User: What is the target?

Reply: It is a PRD domain-containing protein from Peribacillus simplex, possibly just one domain of it.

User: The binder is a nanobody, and these are the starting sequences.

Target: MKAMLELNHKEVKQIILKSDDEEKCREILNRLQLFITENEMQPTDVQWLSLVSHVSAMVDRSVNGEVIQGFHASLFSEVSHASIEMAEKVCGWITRLHEDEKYLLSIHFENIKNNKQ

Nanobody: QVQLQESGGGLVQAGGSLRLSCAASGRTEGIIIMGWFRKAPGKEREFVAAIGREDDSTYYADSVKGRFAFSRDNAKNTVYLQMNSLKPEDTAVYYCVALAFLVDPDHGGPIPLYWGQGTQVTVSS

Structure prediction before any mutation:
Amino acid sequence: MKAMLELNHKEVKQIILKSDDEEKCREILNRLQLFITENEMQPTDVQWLSLVSHVSAMVDRSVNGEVIQGFHASLFSEVSHASIEMAEKVCGWITRLHEDEKYLLSIHFENIKNNKQ
Amino acid sequence: QVQLQESGGGLVQAGGSLRLSCAASGRTEGIIIMGWFRKAPGKEREFVAAIGREDDSTYYADSVKGRFAFSRDNAKNTVYLQMNSLKPEDTAVYYCVALAFLVDPDHGGPIPLYWGQGTQVTVSS
Repeated sequence: MKAMLELNHKEVKQIILKSDDEEKCREILNRLQLFITENEMQPTDVQWLSLVSHVSAMVDRSVNGEVIQGFHASLFSEVSHASIEMAEKVCGWITRLHEDEKYLLSIHFENIKNNKQ
Repeated sequence: QVQLQESGGGLVQAGGSLRLSCAASGRTEGIIIMGWFRKAPGKEREFVAAIGREDDSTYYADSVKGRFAFSRDNAKNTVYLQMNSLKPEDTAVYYCVALAFLVDPDHGGPIPLYWGQGTQVTVSS
């Protein structure tokens, strides 16, 4: 497992400290870390930080009652069903999210899936 | 960040044509999909079209299908919306949108959607 995936890493720790609910953010990000590992995903450091930042913002929206503006599903027509399913699972950990949150989140999983090093 | 600059709007008579352009600049390497939305007075923002990064697959709202054609200029970060057979109901401010994953690691970013300033299209009868 990459050292960046650990929640004590400097950049990840800063995202948690800036969140509206550090305890909930840390809880969800711990689950996310395990999810990434269980699905054998290998995000780059930039991809991981982007994903962490996005999920932290989702937790903040849940805590604050803020809801994103909806989209048309066709914006996400090039995203694989598998990436949308992974995003749907993660969204299921967080209450009060707009149903389209899975589409925004799915882009992170799609990019990780398409990695080439 | 990503900046989007639209152009090509204007006044046209029904049945006429316009071509909208949207140029993306800044950290464009993270752009996945580009699209167009429109907002008419008193109406909610409406999806118009989207184009994928990899194979230029295009997607259209039913209301514009067959009349509008969305394209991308080669390896450039510029997209075009060719609007034909325009109707008065197409009158709106048209916004370019880009879906991109460019989040500042120093803080939790909002949704990774970027919007242009909009360009007015007015179709007179």

Where is the site?

Reply: It spans the target's helical residues around Ser50, His54, Leu75 and His108, plus loop residues including Phe71 and Glu78. Numbering is sequential along each chain, not by an antibody scheme. None of these binders has been made or tested, and all structures and binding effects are predictions.

User: What does Leu99→Tyr do in the nanobody's CDR3?

Reply: It is predicted to destabilize the complex. Neither this mutant nor the starting design settles into a reliable pose, so contacts cannot explain the difference. The start remains the baseline.

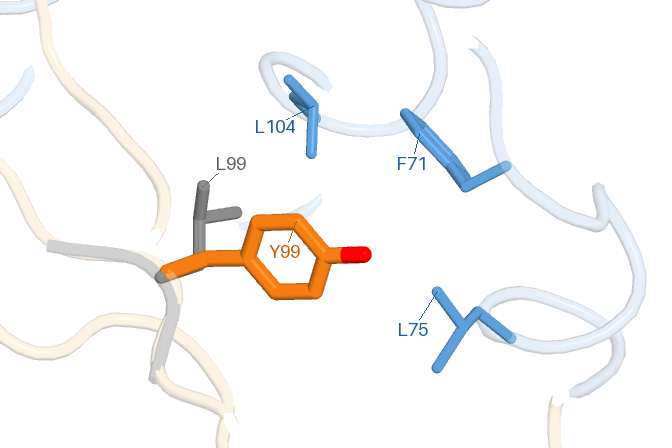
Leu99→Tyr near target Phe71, Leu75 and Leu104, with the old binder laid onto the new pose, the old side chain gray, the new one orange and target residues blue. Throughout, dashed lines are the polar contacts of just the one model drawn; only those that persist from model to model count as bonds in the text.

User: And Pro112→Glu, in the same loop?

Reply: This change is predicted to stabilize the complex, and it becomes the baseline. The nanobody now has a defined pose, yet Glu112 makes no lasting contact with the target. Removing proline's rigid ring may let the neighboring residues arrange themselves for binding.

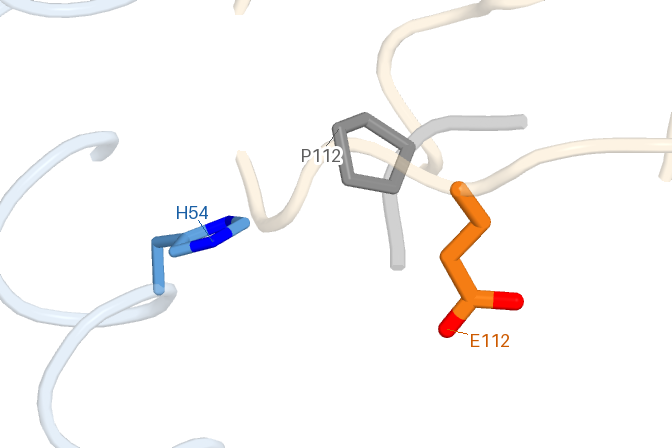
Pro112→Glu near target His54.

User: How does Ile111→Phe fare in CDR3?

Reply: It is predicted to destabilize the complex greatly, so isoleucine stays. The binder's Ile111 rests against target Ile107 and His108 while its backbone hydrogen-bonds to target His54. With phenylalanine the pose becomes uncertain, perhaps because the ring is too bulky for that space.

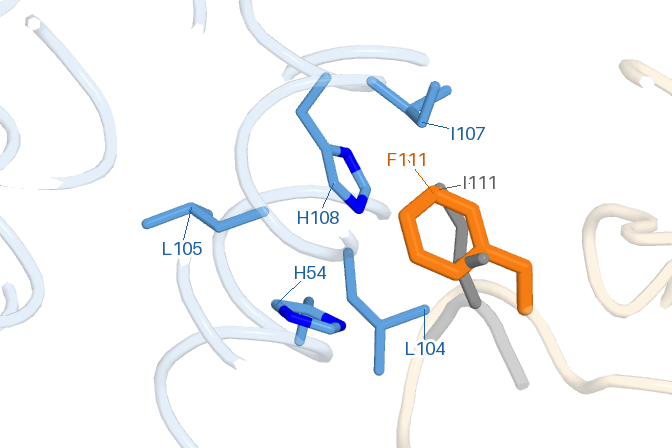
Ile111→Phe among target His54, Ile107 and His108.

User: What about Gly109→Tyr, also in CDR3?

Reply: Tyrosine is predicted to destabilize the complex and is dropped. The backbone of Gly109 hydrogen-bonds to target Ser50, whereas the mutant has no dependable pose. Having no side chain, glycine may allow a close approach or a bend that tyrosine cannot.

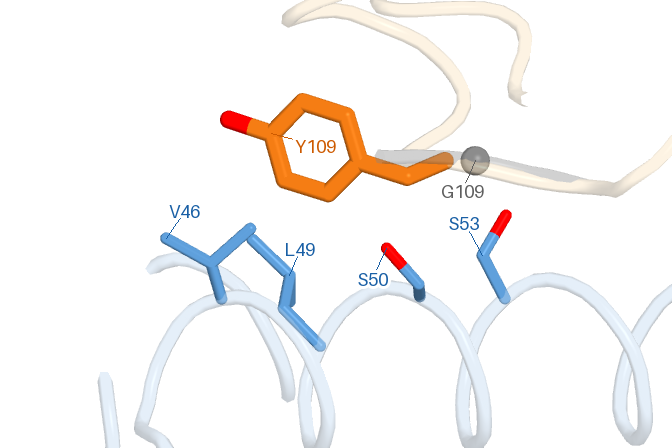
Gly109→Tyr near target Val46, Ser50 and Ser53.

User: What happens with Ile111→His/Leu113→Met?

Reply: Together they are predicted to destabilize the complex severely, and neither is kept. In the baseline, Ile111 meets target His54, Ile107 and His108, and Leu113 lies against target Phe71; the mutant cannot be placed reliably. A ring at 111 may again fit poorly, but the two changes cannot be judged separately.

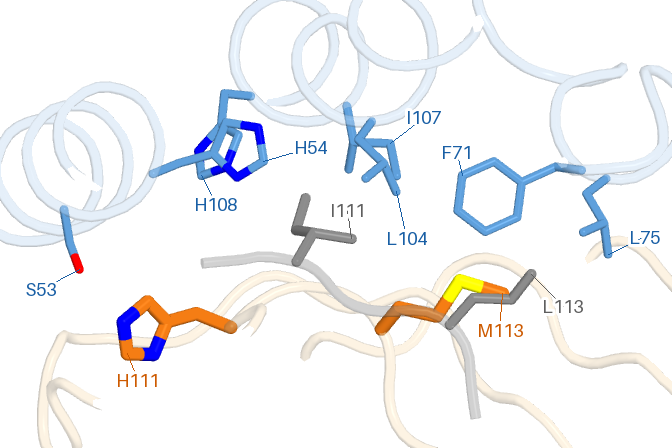
Ile111→His/Leu113→Met with target His54, Phe71, Ile107 and His108.

User: In CDR2, what does Tyr59→Phe do?

Reply: Predicted stability is about the same, and tyrosine stays. Tyr59 lies against target Ser77 and Glu78, while phenylalanine lies against Ser74 and Ser77. The ring finds contacts either way, so the hydroxyl seems to add little in this baseline.

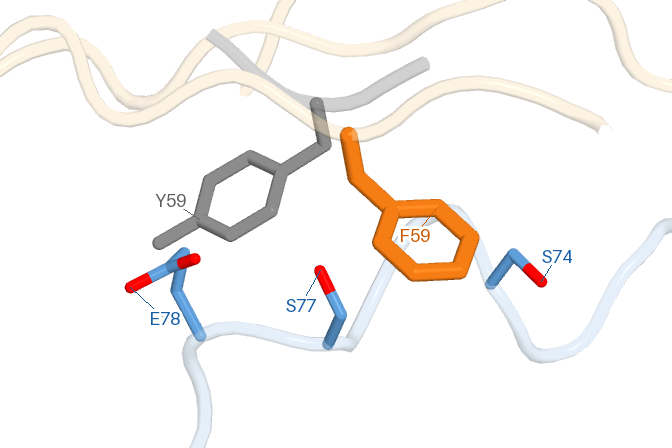
Tyr59→Phe beside target Ser74, Ser77 and Glu78.

User: And Phe101→Tyr in CDR3?

Reply: It is predicted to leave the complex about as stable, so the baseline stands. Phe101 only grazes target Ser50, Ile107, His108 and Asn111. Tyrosine forms a hydrogen bond to that asparagine, but the bond may merely replace ones the two groups would make with water.

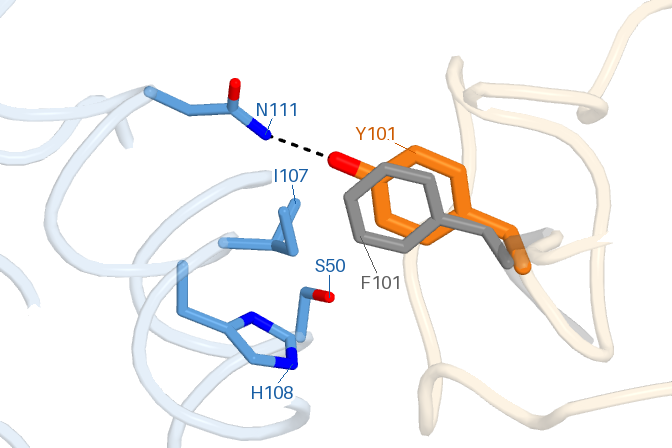
Phe101→Tyr near target Ser50, Ile107, His108 and Asn111.

User: What comes of Phe101→Asn/Pro110→Leu?

Reply: The pair is predicted to destabilize the complex sharply and is discarded. Phe101 has only light contacts, while Pro110 sits against target Ser53 and His54. No clear pose remains after the swap. Losing proline's constraint on CDR3 could be responsible, though asparagine may contribute.

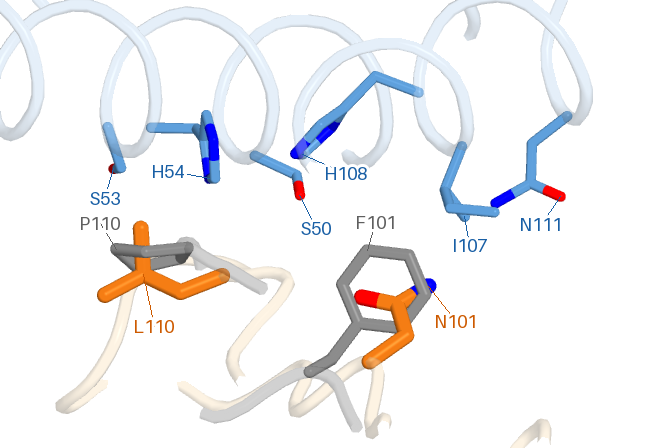
Phe101→Asn/Pro110→Leu with target Ser53, His54, His108 and Asn111.

User: How about Gly52→Met/Val103→Tyr, in CDR2 and CDR3?

Reply: This mutant is predicted to stabilize the complex, and both changes enter the baseline. Gly52 has no steady contact, but Met52 reaches target Glu78, where it can lie along the side chain's nonpolar stem. Position 103 makes no lasting contact as either valine or tyrosine.

Elsewhere, the binder's Tyr59 now rests on target Leu75 and hydrogen-bonds to its backbone. The binder's Asp55 is also no longer close to Glu78, which probably eases repulsion between their negative charges. Neither change is tried alone, so the credit belongs to the pair.

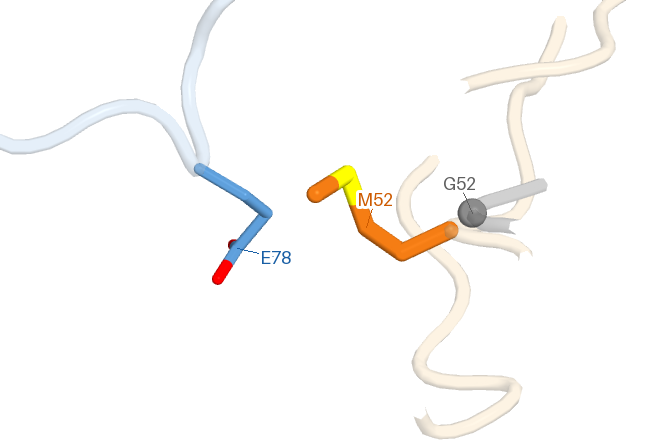
Gly52→Met beside target Glu78.

User: What does Gly109→Glu do?

Reply: It is predicted to destabilize the complex greatly, so glycine remains. Where Gly109 has its backbone bond to target Ser50, the mutant has no settled pose. Glutamate adds both bulk and charge at what seems a tight spot.

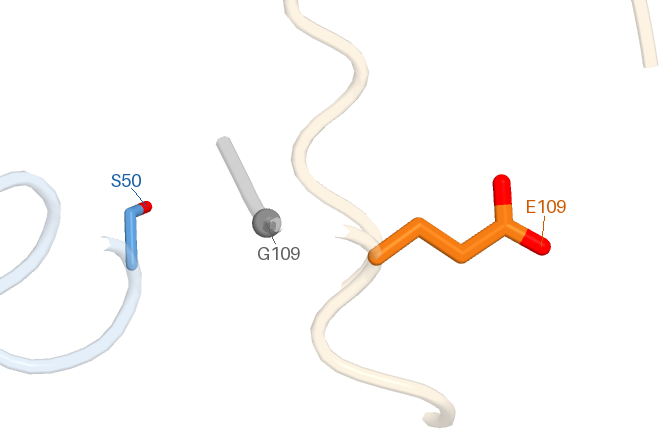
Gly109→Glu near target Ser50, with the mutant laid onto the baseline's pose.

User: And Gly109→Ser?

Reply: Serine too is predicted to destabilize the complex severely and is rejected. The pose that supports the bond to target Ser50 is again in doubt. Since serine is small and neutral, the position probably needs glycine itself, for its backbone freedom or its lack of a side chain.

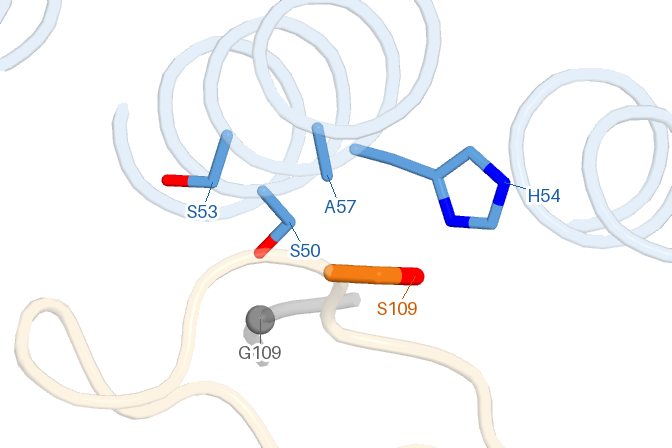
Gly109→Ser near target Ser50, Ser53 and His54, with the mutant laid onto the baseline's pose.

User: What is the effect of Leu113→Trp in CDR3?

Reply: The complex is predicted to be about equally stable, and leucine stays. Both side chains lie against target Phe71. With tryptophan, the binder's Leu99 gains contact with target Leu104, and its Trp115 with target Gln69. However, framework Phe37 loses target His72 and Leu75, and framework Phe47 loses target Ser74. The gains and losses appear to cancel.

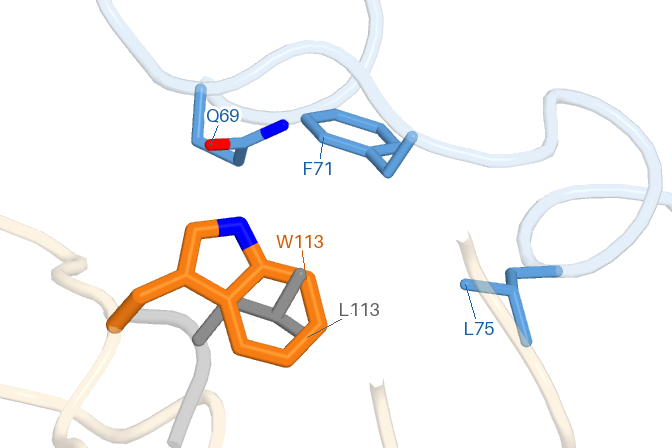
Leu113→Trp beside target Gln69, Phe71 and Leu75.

User: What about Gly108→Asp/Pro110→Phe in CDR3?

Reply: These changes are predicted to destabilize the complex heavily, and both are dropped. Gly108 only brushes target Val46 and Ser50, while Pro110 fits against Ser53 and His54. The mutant lacks a convincing pose. Proline is again replaced, but the new charge or the loss of glycine could also matter.

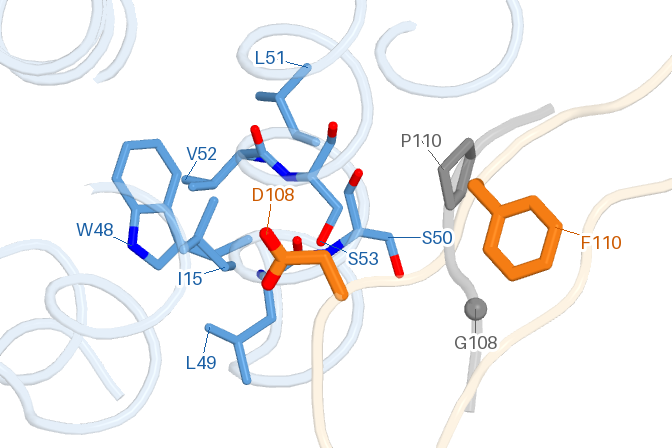
Gly108→Asp/Pro110→Phe near target Leu49, Ser50 and Ser53, with the mutant laid onto the baseline's pose.

User: And Phe101→Val/Gly109→Arg?

Reply: This combination is predicted to destabilize the complex greatly, so the baseline holds. Phe101 lightly touches target His108 and Asn111, and Gly109 bonds to Ser50; with the changes, the pose is uncertain. The single changes at 109 suggest that losing glycine is enough, leaving valine's effect unknown.

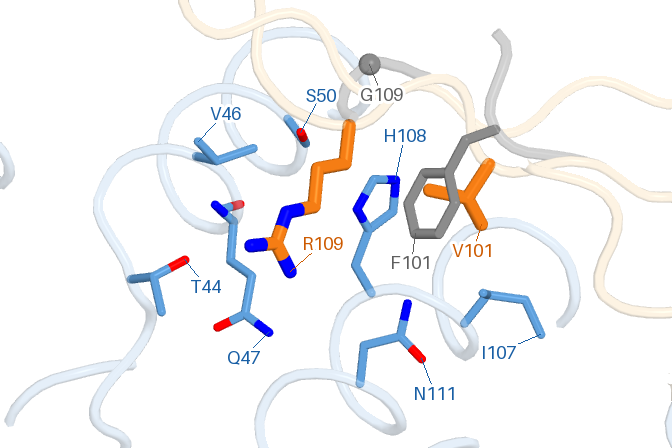
Phe101→Val/Gly109→Arg near target Val46, Ser50, His108 and Asn111, with the mutant laid onto the baseline's pose.

User: How does Pro110→Ala fare?

Reply: Alanine is predicted to destabilize the complex sharply, so proline is retained. Pro110 nestles against target Ser53 and His54, while the mutant finds no reliable pose. Small alanine fails, as do the pairs containing leucine or phenylalanine, suggesting that proline's ring supplies both a snug fit and the loop's shape.

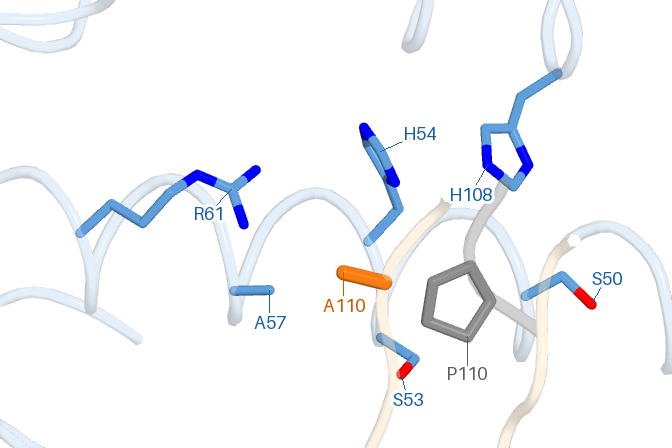
Pro110→Ala near target Ser50, Ser53 and His54.

User: What does Gly108→Met do?

Reply: Predicted stability hardly moves, and the change is not kept. Methionine skims target Val46 and Ser50 just as glycine does. Unlike its neighbor at 109, this position seems to have room for a side chain, though it gains nothing from this one.

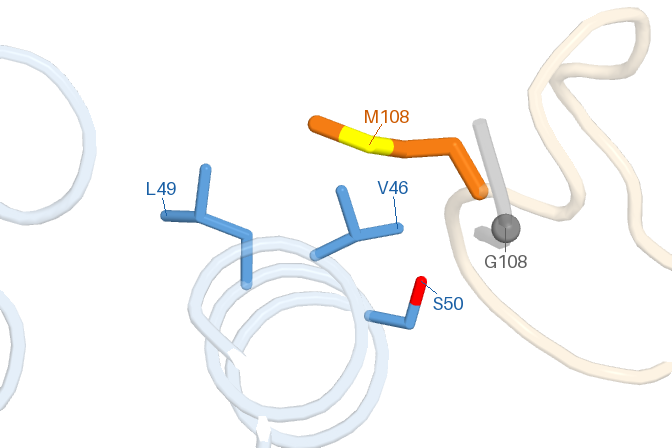
Gly108→Met near target Val46, Leu49 and Ser50.

User: And Ile111→Val?

Reply: Valine is predicted to stabilize the complex and joins the baseline. It preserves the backbone bond to target His54 and the contacts with Ile107 and His108, while the binder's Leu113 now also reaches target Leu75. Valine is branched like isoleucine but one carbon smaller, which may let the loop settle closer. That fits the poor results with bulkier rings here.

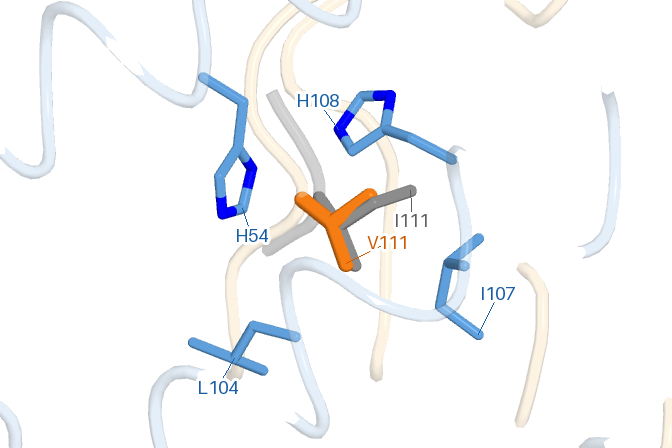
Ile111→Val among target His54, Leu104, Ile107 and His108.

User: Which design is best overall?

Reply: It is the one carrying Gly52→Met/Val103→Tyr/Ile111→Val/Pro112→Glu. Together these are predicted to stabilize the complex greatly relative to the start, and the interface is modelled with confidence.

Its sequence is: QVQLQESGGGLVQAGGSLRLSCAASGRTEGIIIMGWFRKAPGKEREFVAAIMREDDSTYYADSVKGRFAFSRDNAKNTVYLQMNSLKPEDTAVYYCVALAFLYDPDHGGPVELYWGQGTQVTVSS

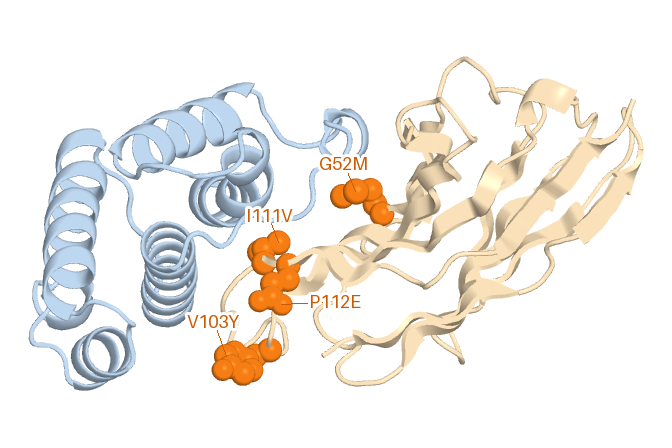
The whole final complex, with the target pale blue, the binder pale orange and the side chains that differ from the start as orange spheres.

User: What does this target want from a binder?

Reply: The predictions favor a compact CDR3 segment against the target's helices. That means glycine at 109 with its backbone bonded to Ser50, proline at 110 against Ser53 and His54, and a small branched side chain at 111. Valine does best there, touching Ile107 and His108 while its backbone bonds to His54. Glutamate is favored over proline at 112, apparently indirectly.

They also favor nonpolar cover for target Phe71, Leu75 and Phe76, shared among the binder's Ile33, Phe37, Phe47, Leu99 and Leu113. Framework Arg45 adds contact with target Gln69 and a hydrogen bond to the backbone of Gly70, though it is never varied, nor are Ile33, Phe37 and Phe47. Near target Glu78, the favored arrangement has Met52, introduced together with Tyr103, and an aromatic ring at 59, with the binder's Asp55 kept at a distance.

Tyrosine at binder position 101, methionine at 108 and tryptophan at 113 are tolerated without predicted gain. The changes to avoid are replacing Gly109 or Pro110, putting a bulky ring at 111 and, on weaker evidence, placing tyrosine at 99.